Engineer: The target is ADP-ribosylation factor: MGLSFAKLFSRLFAKKEMRILMVGLDAAGKTTILYKLKLGEIVTTIPTIGFNVETVEYKNISFTVWDVGGQDKIRPLWRHYFQNTQGLIFVVDSNDRDRVVEARDELHRMLNEDELRDAVLLVFANKQDLPNAMNAAEITDKLGLHSLRQRHWYIQSTCATSGEGLYEGLDWLSNNIASKA

The starting minibinder is: GRAAMLARIQEMLEDSRAHLRRSPPEDFAEILRFSLYLPAMALRENGVAPDSAEYQRIYSRFRASLEQVIEELRQ

Folding the sequences together gives this model.
Amino acid sequence: MGLSFAKLFSRLFAKKEMRILMVGLDAAGKTTILYKLKLGEIVTTIPTIGFNVETVEYKNISFTVWDVGGQDKIRPLWRHYFQNTQGLIFVVDSNDRDRVVEARDELHRMLNEDELRDAVLLVFANKQDLPNAMNAAEITDKLGLHSLRQRHWYIQSTCATSGEGLYEGLDWLSNNIASKA
Amino acid sequence: GRAAMLARIQEMLEDSRAHLRRSPPEDFAEILRFSLYLPAMALRENGVAPDSAEYQRIYSRFRASLEQVIEELRQ
């Protein structure tokens, strides 16, 4: 993992603030992905405790991360996080067949929000190192991604613990965010 | 600019206050924690440094307003 993700984004978005939202069910690997991105210093603007909302900032780019399942009591406030979001990363545990339908339902519920209308979608089919993991084609089908007719989306197989696939996915994201200079 | 940022933060505050009033008390702590991230996000997006007096003033007022609602509702 030689190339800094932050260097890639800074060249493409030098004069524009970029908000990227990374979501998924609990235990999908979102925190591990944050740590693997090696953005240098993690800068948080408030302490993160108990509620699984974390922000990693680098220059004009921020990643905001939280679990989407079982969060009905805060859903009415989610729209404030969606506003000005250019990229949505949805992380799915490819080895968790028991919860993939829940992940699909949460994803589509989120994509129906007007504030995310213009955000591109990157799906990380995570935990591909596990022997019985669903491959990207199966995850595409189970999440119903082909039904997204007016959404720019991409699915990338990843292993967050090794870092495999992360650069490729983020490279796609950086090239496909609509707010281009 | 700054005026648009402040208007946005006020909207976040009003929505958070209204949501607290519609919520059971056992959810207040989680709603508060989630809501406090909102002004921090808006300040950062507008280049207001976290260690600045402006940041601290806006954030503290936001937090105090939500805590006041929580106190009122708990009696």
């Amino acid at each position: 993992m030689g190339l800094s993700f932050a260097k890639l984004f800074s060249r493409l978005f030098a004069k524009k603030e970029m908000r990227i939202l990374m979501v998924g069910l609990d235990a999908a690997g979102k925190t591990t992905i944050l740590y693997k991105l090696k953005l240098g210093e993690i800068v948080t603007t408030i302490p993160t405790i108990g509620f699984n909302v974390e922000t990693v900032e680098y220059k004009n780019i921020s990643f905001t991360v939280w679990d989407v399942g079982g969060q009905d009591k805060i859903r009415p406030l989610w729209r404030h996080y969606f506003q000005n979001t250019q990229g949505l990363i949805f992380v799915v545990d490819s080895n968790d067949r028991d919860r993939v339908v829940e992940a699909r339902d949460e994803l589509h519920r989120m994509l129906n929000e007007d504030e995310l209308r213009d955000a591109v979608l990157l799906v990380f089919a995570n935990k591909q190192d596990l022997p019985n993991a669903m491959n990207a084609a199966e995850i595409t089908d189970k999440l119903g991604l082909h039904s997204l007719r007016q959404r720019h989306w991409y699915i990338q197989s990843t292993c967050a613990t090794s870092g495999e696939g992360l650069y490729e996915g983020l490279d796609w994201l950086s090239n496909n965010i609509a707010s281009k200079a | 600019g700054r005026a648009a940022m402040l208007a946005r933060i006020q909207e976040m505050l009003e929505d958070s206050r209204a949501h607290l009033r519609r919520s059971p008390p056992e959810d207040f702590a989680e709603i508060l924690r989630f809501s406090l991230y909102l002004p921090a996000m808006a300040l950062r997006e507008n280049g207001v440094a976290p260690d600045s007096a402006e940041y601290q003033r806006i954030y503290s007022r936001f937090r105090a307003s939500l805590e006041q609602v929580i106190e009122e509702l708990r009696q």

Analyst: All structures and binding outcomes here are computed predictions, not laboratory measurements.

Engineer: What do p.Asp27Glu, p.Glu30Ser and p.Phe34Glu do in the binder's second helix?

Analyst: Asp27 and Glu30 form salt bridges with target Lys73, while Phe34 nestles among target Phe51, Val53, Ile74, Leu77, Trp78 and Tyr81. The variant ranks far lower, so the starting design remains the reference, the best so far. Both bridges vanish, and although Glu34 hydrogen-bonds to target Thr48, its charge probably suits this hydrophobic pocket poorly.

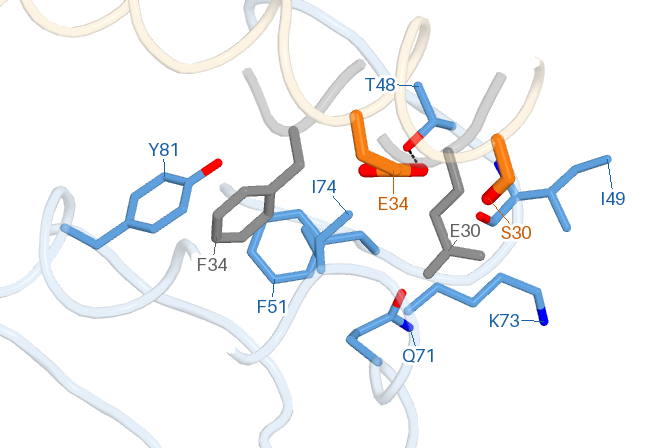
Substitutions p.Phe34Glu and p.Glu30Ser (old side chains gray, new orange) near target Thr48, Phe51, Lys73 and Ile74 (blue). Throughout, dashed lines are the polar contacts of just the one model drawn; the text follows the consensus of the predictions, so the two can differ.

Engineer: What about p.Arg8Val, p.Phe34Trp and p.Arg44Glu?

Analyst: Arg8 hydrogen-bonds to target His80 and Gln83, Phe34 occupies the pocket, and Arg44 pairs with target Glu57. This step ranks lower. The binder shifts, Val8 loses contact, and Trp34 meets target Asn52, Asp67, Val68 and Ile74. Glu44 may be repelled by target Glu57, but no substitution is isolated.

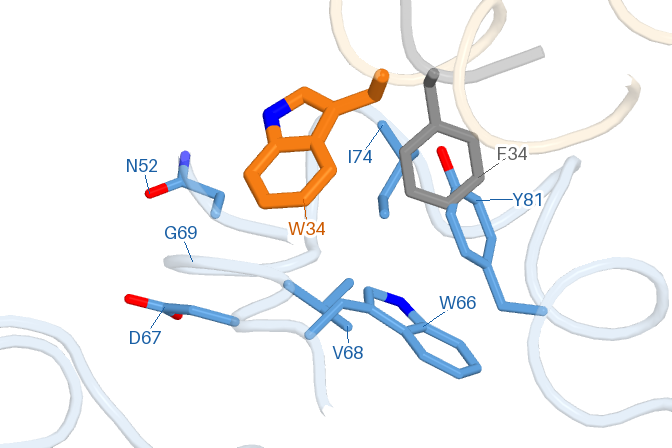
Substitution p.Phe34Trp near target Asn52, Asp67, Val68 and Ile74.

Engineer: And p.Asp15Met, p.Asp27Glu and p.Tyr59Phe?

Analyst: Asp15, in the first helix, bonds with target Arg79 and His80; Asp27 pairs with target Lys73; Tyr59 has no lasting target contact. The model finds binding far less likely and cannot place the binder reliably. Methionine's inability to form Asp15's salt bridge may contribute.

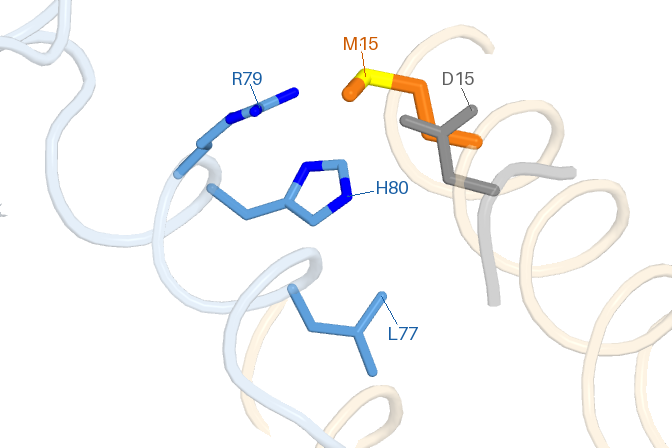
Substitution p.Asp15Met with target Leu77, Arg79 and His80.

Engineer: How do p.Phe34Trp and p.Leu38Met fare?

Analyst: Phe34 sits in the pocket, and Leu38, a helical turn along, rests against target His80 and Tyr81. The pair ranks higher and becomes the reference. Trp34 keeps most pocket partners, trades target Leu77 for Trp66, and hydrogen-bonds through its backbone to target Tyr81. Met38 retains leucine's partners. The larger ring plausibly fills the pocket better, though methionine may share the credit, and tryptophan's earlier showing suggests that context matters.

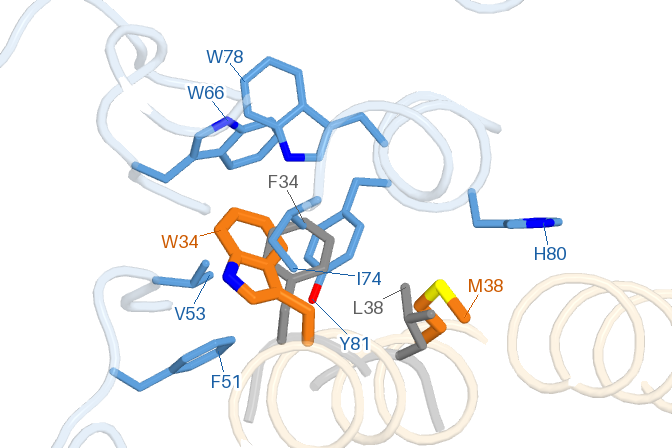
Substitutions p.Phe34Trp and p.Leu38Met near target Trp66, Trp78, His80 and Tyr81.

Engineer: What follows from p.Asp27Ser, p.Ile31Met and p.Tyr37Arg?

Analyst: Asp27 pairs with target Lys73, Ile31 grazes target Ile74 and Leu77, and Tyr37 covers target Ile46, Phe51, Val53 and Tyr81. The result ranks far lower. Ser27 gives up the salt bridge. Arg37 bonds to the target's Val53 backbone but leaves Ile46 and Phe51, suggesting that a charged chain replaces the ring poorly.

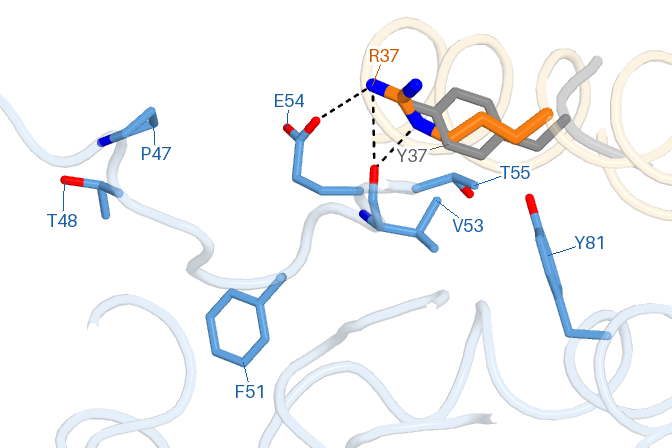
Substitution p.Tyr37Arg near target Phe51, Val53 and Tyr81.

Engineer: What about p.Trp34Phe, p.Ser35Ala and p.Tyr37Leu?

Analyst: Trp34 reaches target Trp66, Ser35 brushes target Leu77, and Tyr37 covers its hydrophobic patch. By the model, this design is less likely to bind. Ala35 changes little, but Phe34 loses target Trp66, and Leu37 loses target Ile46 and Phe51. The smaller side chains probably cover this surface less fully.

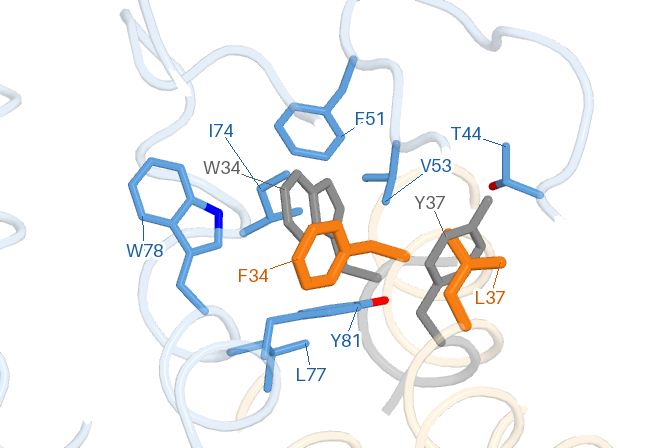
Substitutions p.Trp34Phe and p.Tyr37Leu near target Phe51, Val53 and Tyr81.

Engineer: And p.Asp15Glu, p.Glu30Gln and p.Ile31Val?

Analyst: Asp15 engages target Arg79 and His80, Glu30 contacts target Lys73 and Ile74, and Ile31 only skims the target. This step ranks far lower. Glu15 keeps its polar bonds but no longer rests on target His80, while neutral Gln30 loses the bridge to target Lys73. Those modest changes do not clearly explain so large a drop.

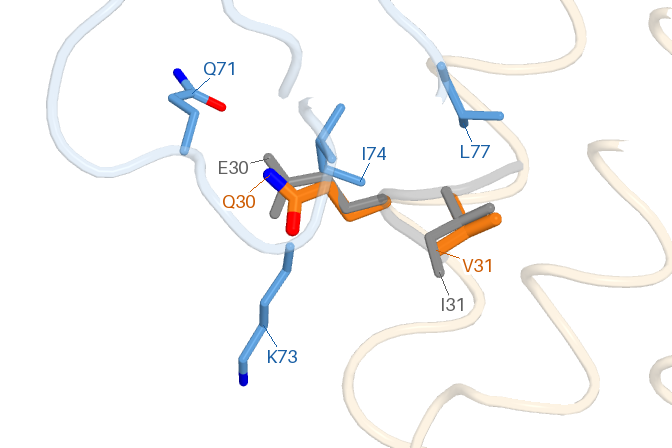
Substitutions p.Glu30Gln and p.Ile31Val near target Lys73, Ile74 and Leu77.

Engineer: Where do p.Arg8Lys, p.Ser16Phe and p.Tyr37Met lead?

Analyst: Arg8 bonds to target Gln83, Ser16 grazes target Leu77, and Tyr37 lies on its patch. Predicted binding becomes far less likely. Lys8 keeps the bond, but the binder shifts, with Phe16 against target Leu77 and His80, and Met37 against target Ile49, Val53 and Tyr81. Trp34 loses target Trp78, so added bulk or the missing tyrosine may unseat it.

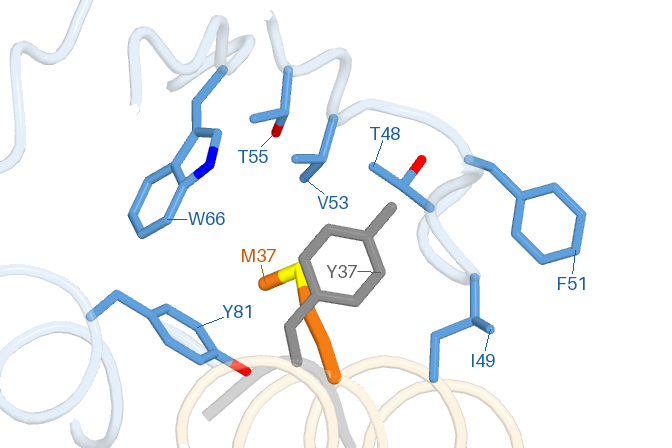
Substitution p.Tyr37Met near target Ile49, Val53 and Tyr81.

Engineer: What happens with p.Arg8Met, p.Glu11Lys and p.Tyr37Arg?

Analyst: Arg8 contacts target Gln83, Glu11 forms a salt bridge with target Arg79, and Tyr37 supplies aromatic packing. The variant ranks far lower, with no dependable binding geometry. Lys11 could repel target Arg79, and Arg37 again brings charge to a hydrophobic patch.

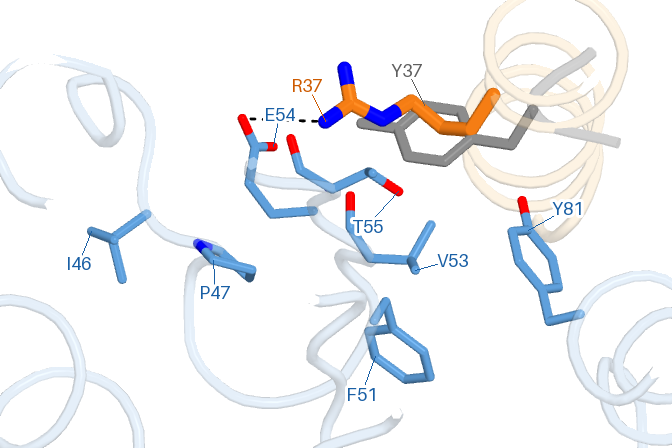
Substitution p.Tyr37Arg with target Ile46, Phe51, Val53 and Tyr81.

Engineer: And with p.Asp15Tyr, p.Asp27Glu and p.Arg44His?

Analyst: The old residues form salt bridges with target Arg79, Lys73 and Glu57, respectively. This combination ranks far lower. Its placement is uncertain, but tyrosine and mostly neutral histidine would be expected to forfeit the charge pairing at their positions.

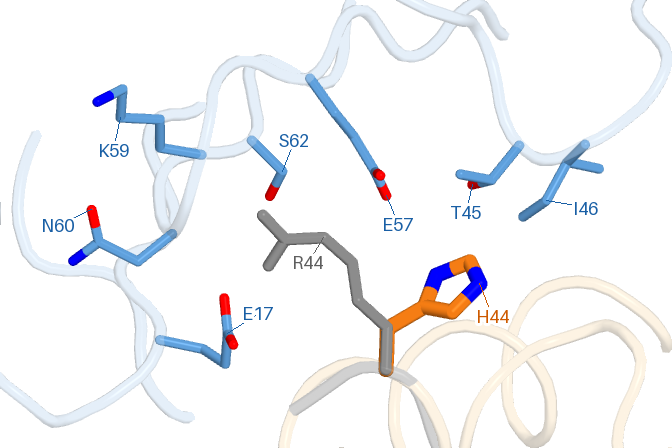
Substitution p.Arg44His, overlaid on the reference pose, near target Glu17 and Glu57.

Engineer: How about p.Ser16Met, p.His19Gln and p.Tyr37Ile?

Analyst: Ser16 brushes target Leu77; His19 touches target Pro76 and Leu77 and bonds to the Lys73 backbone; Tyr37 covers its patch. The model rates binding far less likely. No trustworthy contacts emerge, though branched isoleucine may be a poor stand-in for a flat ring.

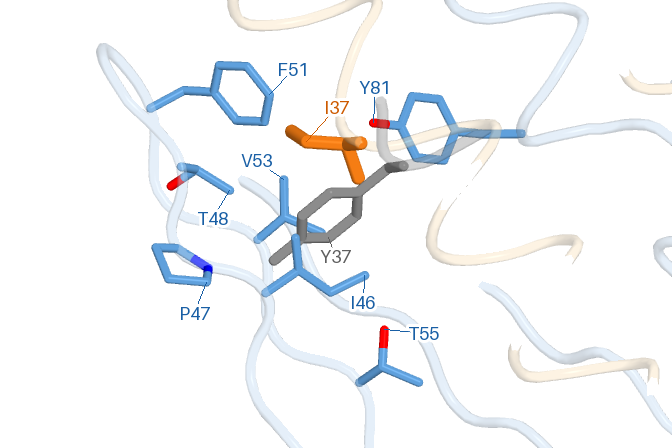
Substitution p.Tyr37Ile with target Ile46, Phe51, Val53 and Tyr81.

Engineer: What do p.Asp15Phe, p.His19Asn and p.Glu45Gln give?

Analyst: Asp15 bonds with target Arg79 and His80, His19 with the target's Lys73 backbone, and Glu45 with target Asn84. They give a design that ranks far lower and has no settled position. Losing Asp15's charge is again a plausible, unisolated cause.

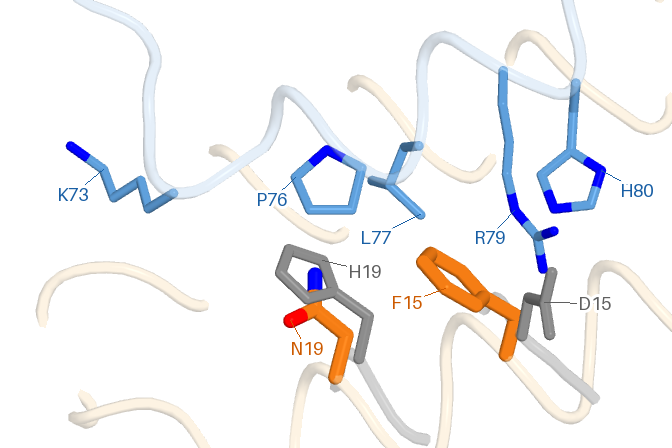
Substitutions p.Asp15Phe and p.His19Asn with target Lys73, Arg79 and His80.

Engineer: And p.Glu30Asp, p.Arg33Glu and p.Arg44Val?

Analyst: Glu30 pairs with target Lys73, and Arg44 with target Glu57. Arg33 leans on target Phe51 and bonds to the Gly50 backbone. This step ranks far lower, leaving the contacts unresolved. Valine cannot form a salt bridge, and the shorter Asp30 may fall short of its partners.

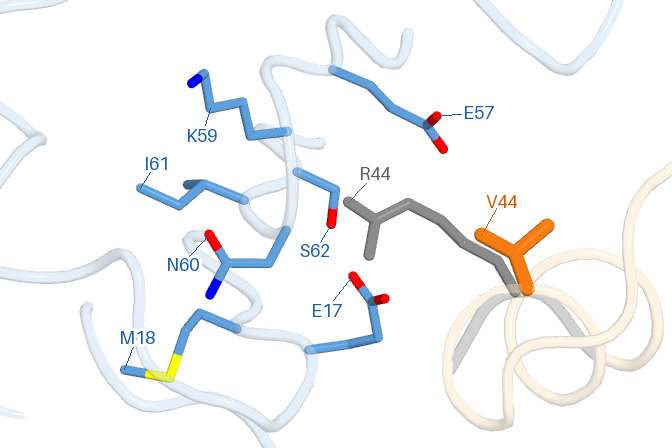
Substitution p.Arg44Val, overlaid on the reference pose, near target Glu17 and Glu57.

Engineer: What about p.Gly1Ser, p.His19Leu and p.Arg33Glu?

Analyst: Gly1 has no lasting target contact, His19 meets target Lys73, Pro76 and Leu77, and Arg33 meets target Gly50 and Phe51. The design ranks higher and is the new reference. Ser1 stays uninvolved, and Leu19 rests on target Leu77. Glu33 hydrogen-bonds to the target's Phe51 and Asn52 backbone and to the Asn52 side chain. Carboxylates readily accept bonds from amide groups, which may explain the gain, although Glu33 does not rescue the preceding combination.

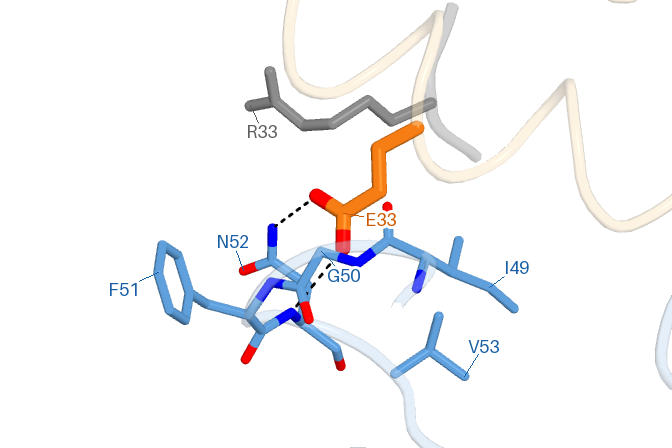
Substitution p.Arg33Glu near target Gly50, Phe51 and Asn52.

Engineer: How do p.Asp27Tyr, p.Ala40Gly and p.Leu73Ala fare?

Analyst: Asp27 pairs with target Lys73, while the binder's Ala40 and Leu73 make no persistent target contact. More likely to bind by the model, this variant becomes the reference. Tyr27 lies against target Lys73, and Tyr37 gains a hydrogen bond to target Glu57. A ring along lysine's hydrocarbon chain may compensate for the lost salt bridge, but the other substitutions could act indirectly.

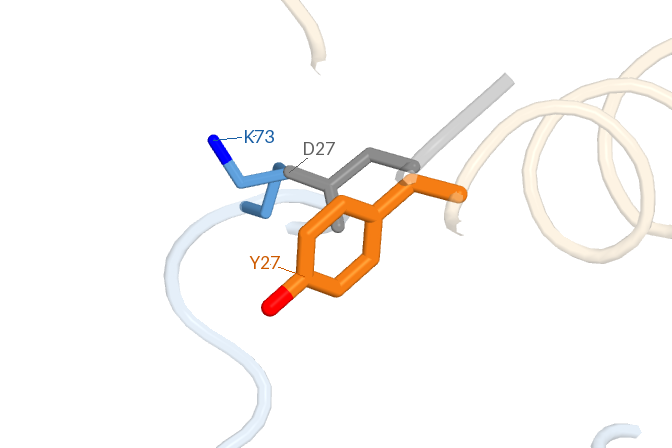
Substitution p.Asp27Tyr beside target Lys73.

Engineer: What follows from p.Leu19Val, p.Glu33Met and p.Tyr37Phe?

Analyst: Leu19 touches target Leu77, and Glu33 bonds along the target backbone from Phe51 to Val53. Tyr37 now rests on target Thr55 and Tyr81 while bonding to Glu57. The variant ranks lower. Val19 adds target Pro76, but Met33 and Phe37 settle against target Ile46 without their predecessors' hydrogen bonds. Losing the carboxylate and hydroxyl probably outweighs that packing.

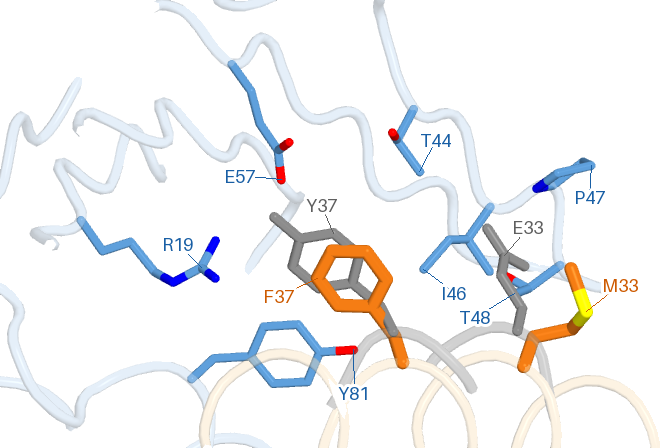
Substitutions p.Glu33Met and p.Tyr37Phe near target Ile46, Glu57 and Tyr81.

Engineer: And p.Met12Phe, p.Glu33Val and p.Tyr37Phe?

Analyst: Met12 leans on target His80, Glu33 holds the target backbone, and Tyr37 bonds to target Glu57. Binding is predicted to be far less likely, and no reliable arrangement emerges. The same polar groups are missing, while Phe12's bulk or valine's poor fit in helices may add to the cost.

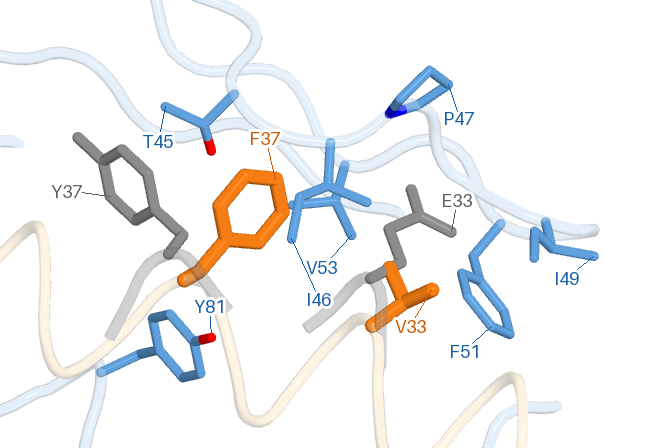
Substitutions p.Glu33Val and p.Tyr37Phe with target Phe51, Val53 and Tyr81.

Engineer: What about p.Glu30Asp, p.Trp34Phe and p.Met38Leu?

Analyst: Glu30 now touches target Asn52 and Ile74, Trp34 fills the pocket, and Met38 spans target Leu77, His80 and Tyr81. This step ranks far lower. Asp30 makes only glancing contact, Phe34 loses target Trp66 and the bond to Tyr81, and Leu38 loses target Leu77. Glu33's bonds to target Asn52 also disappear, suggesting that shorter side chains disturb their neighbours too.

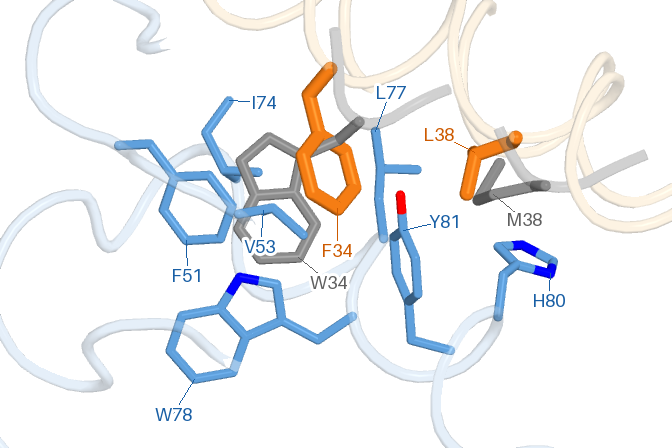
Substitutions p.Trp34Phe and p.Met38Leu near target Leu77, Trp78, His80 and Tyr81.

Engineer: Which design is best overall?

Analyst: The reference carrying p.Gly1Ser, p.His19Leu, p.Asp27Tyr, p.Arg33Glu, p.Phe34Trp, p.Leu38Met, p.Ala40Gly and p.Leu73Ala ranks far higher than the start, with a confidently predicted interface. Its sequence is: SRAAMLARIQEMLEDSRALLRRSPPEYFAEILEWSLYMPGMALRENGVAPDSAEYQRIYSRFRASLEQVIEEARQ

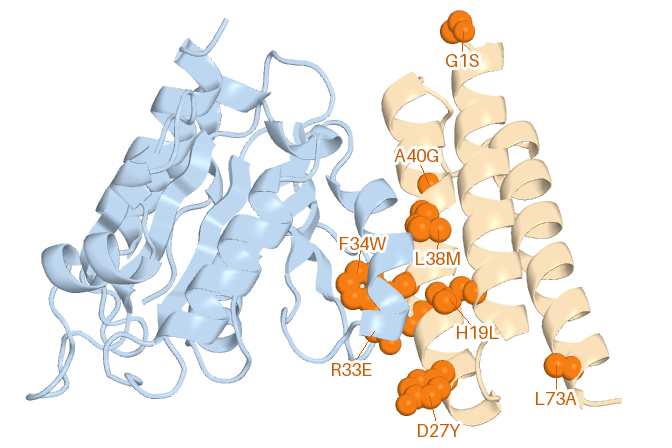
The final complex, with the target pale blue, the binder pale orange and side chains differing from the start as orange spheres.

Engineer: What does this target want from a binder?

Analyst: The predictions favor a hydrophobic centre on the binder's second helix: Trp34 among target Val53, Trp66, Ile74, Trp78 and Tyr81, supported by Met38 and Met41. Beside it, they favor Glu33 accepting hydrogen bonds from the target backbone around Asn52, and Tyr37 offering both a ring and a hydroxyl.

Around that centre, they favor complementary charges: Glu11 and Asp15 for target Arg79, Arg44 for target Glu57, and Glu45 for target Arg19. Binder positions 19 and 27 can use packing side chains such as leucine and tyrosine.

The predictions argue against charge at binder position 34, hydrophobic replacements for Asp15, and replacing Glu30, Tyr37 or Arg44. Because every step combines substitutions, these preferences remain inferences.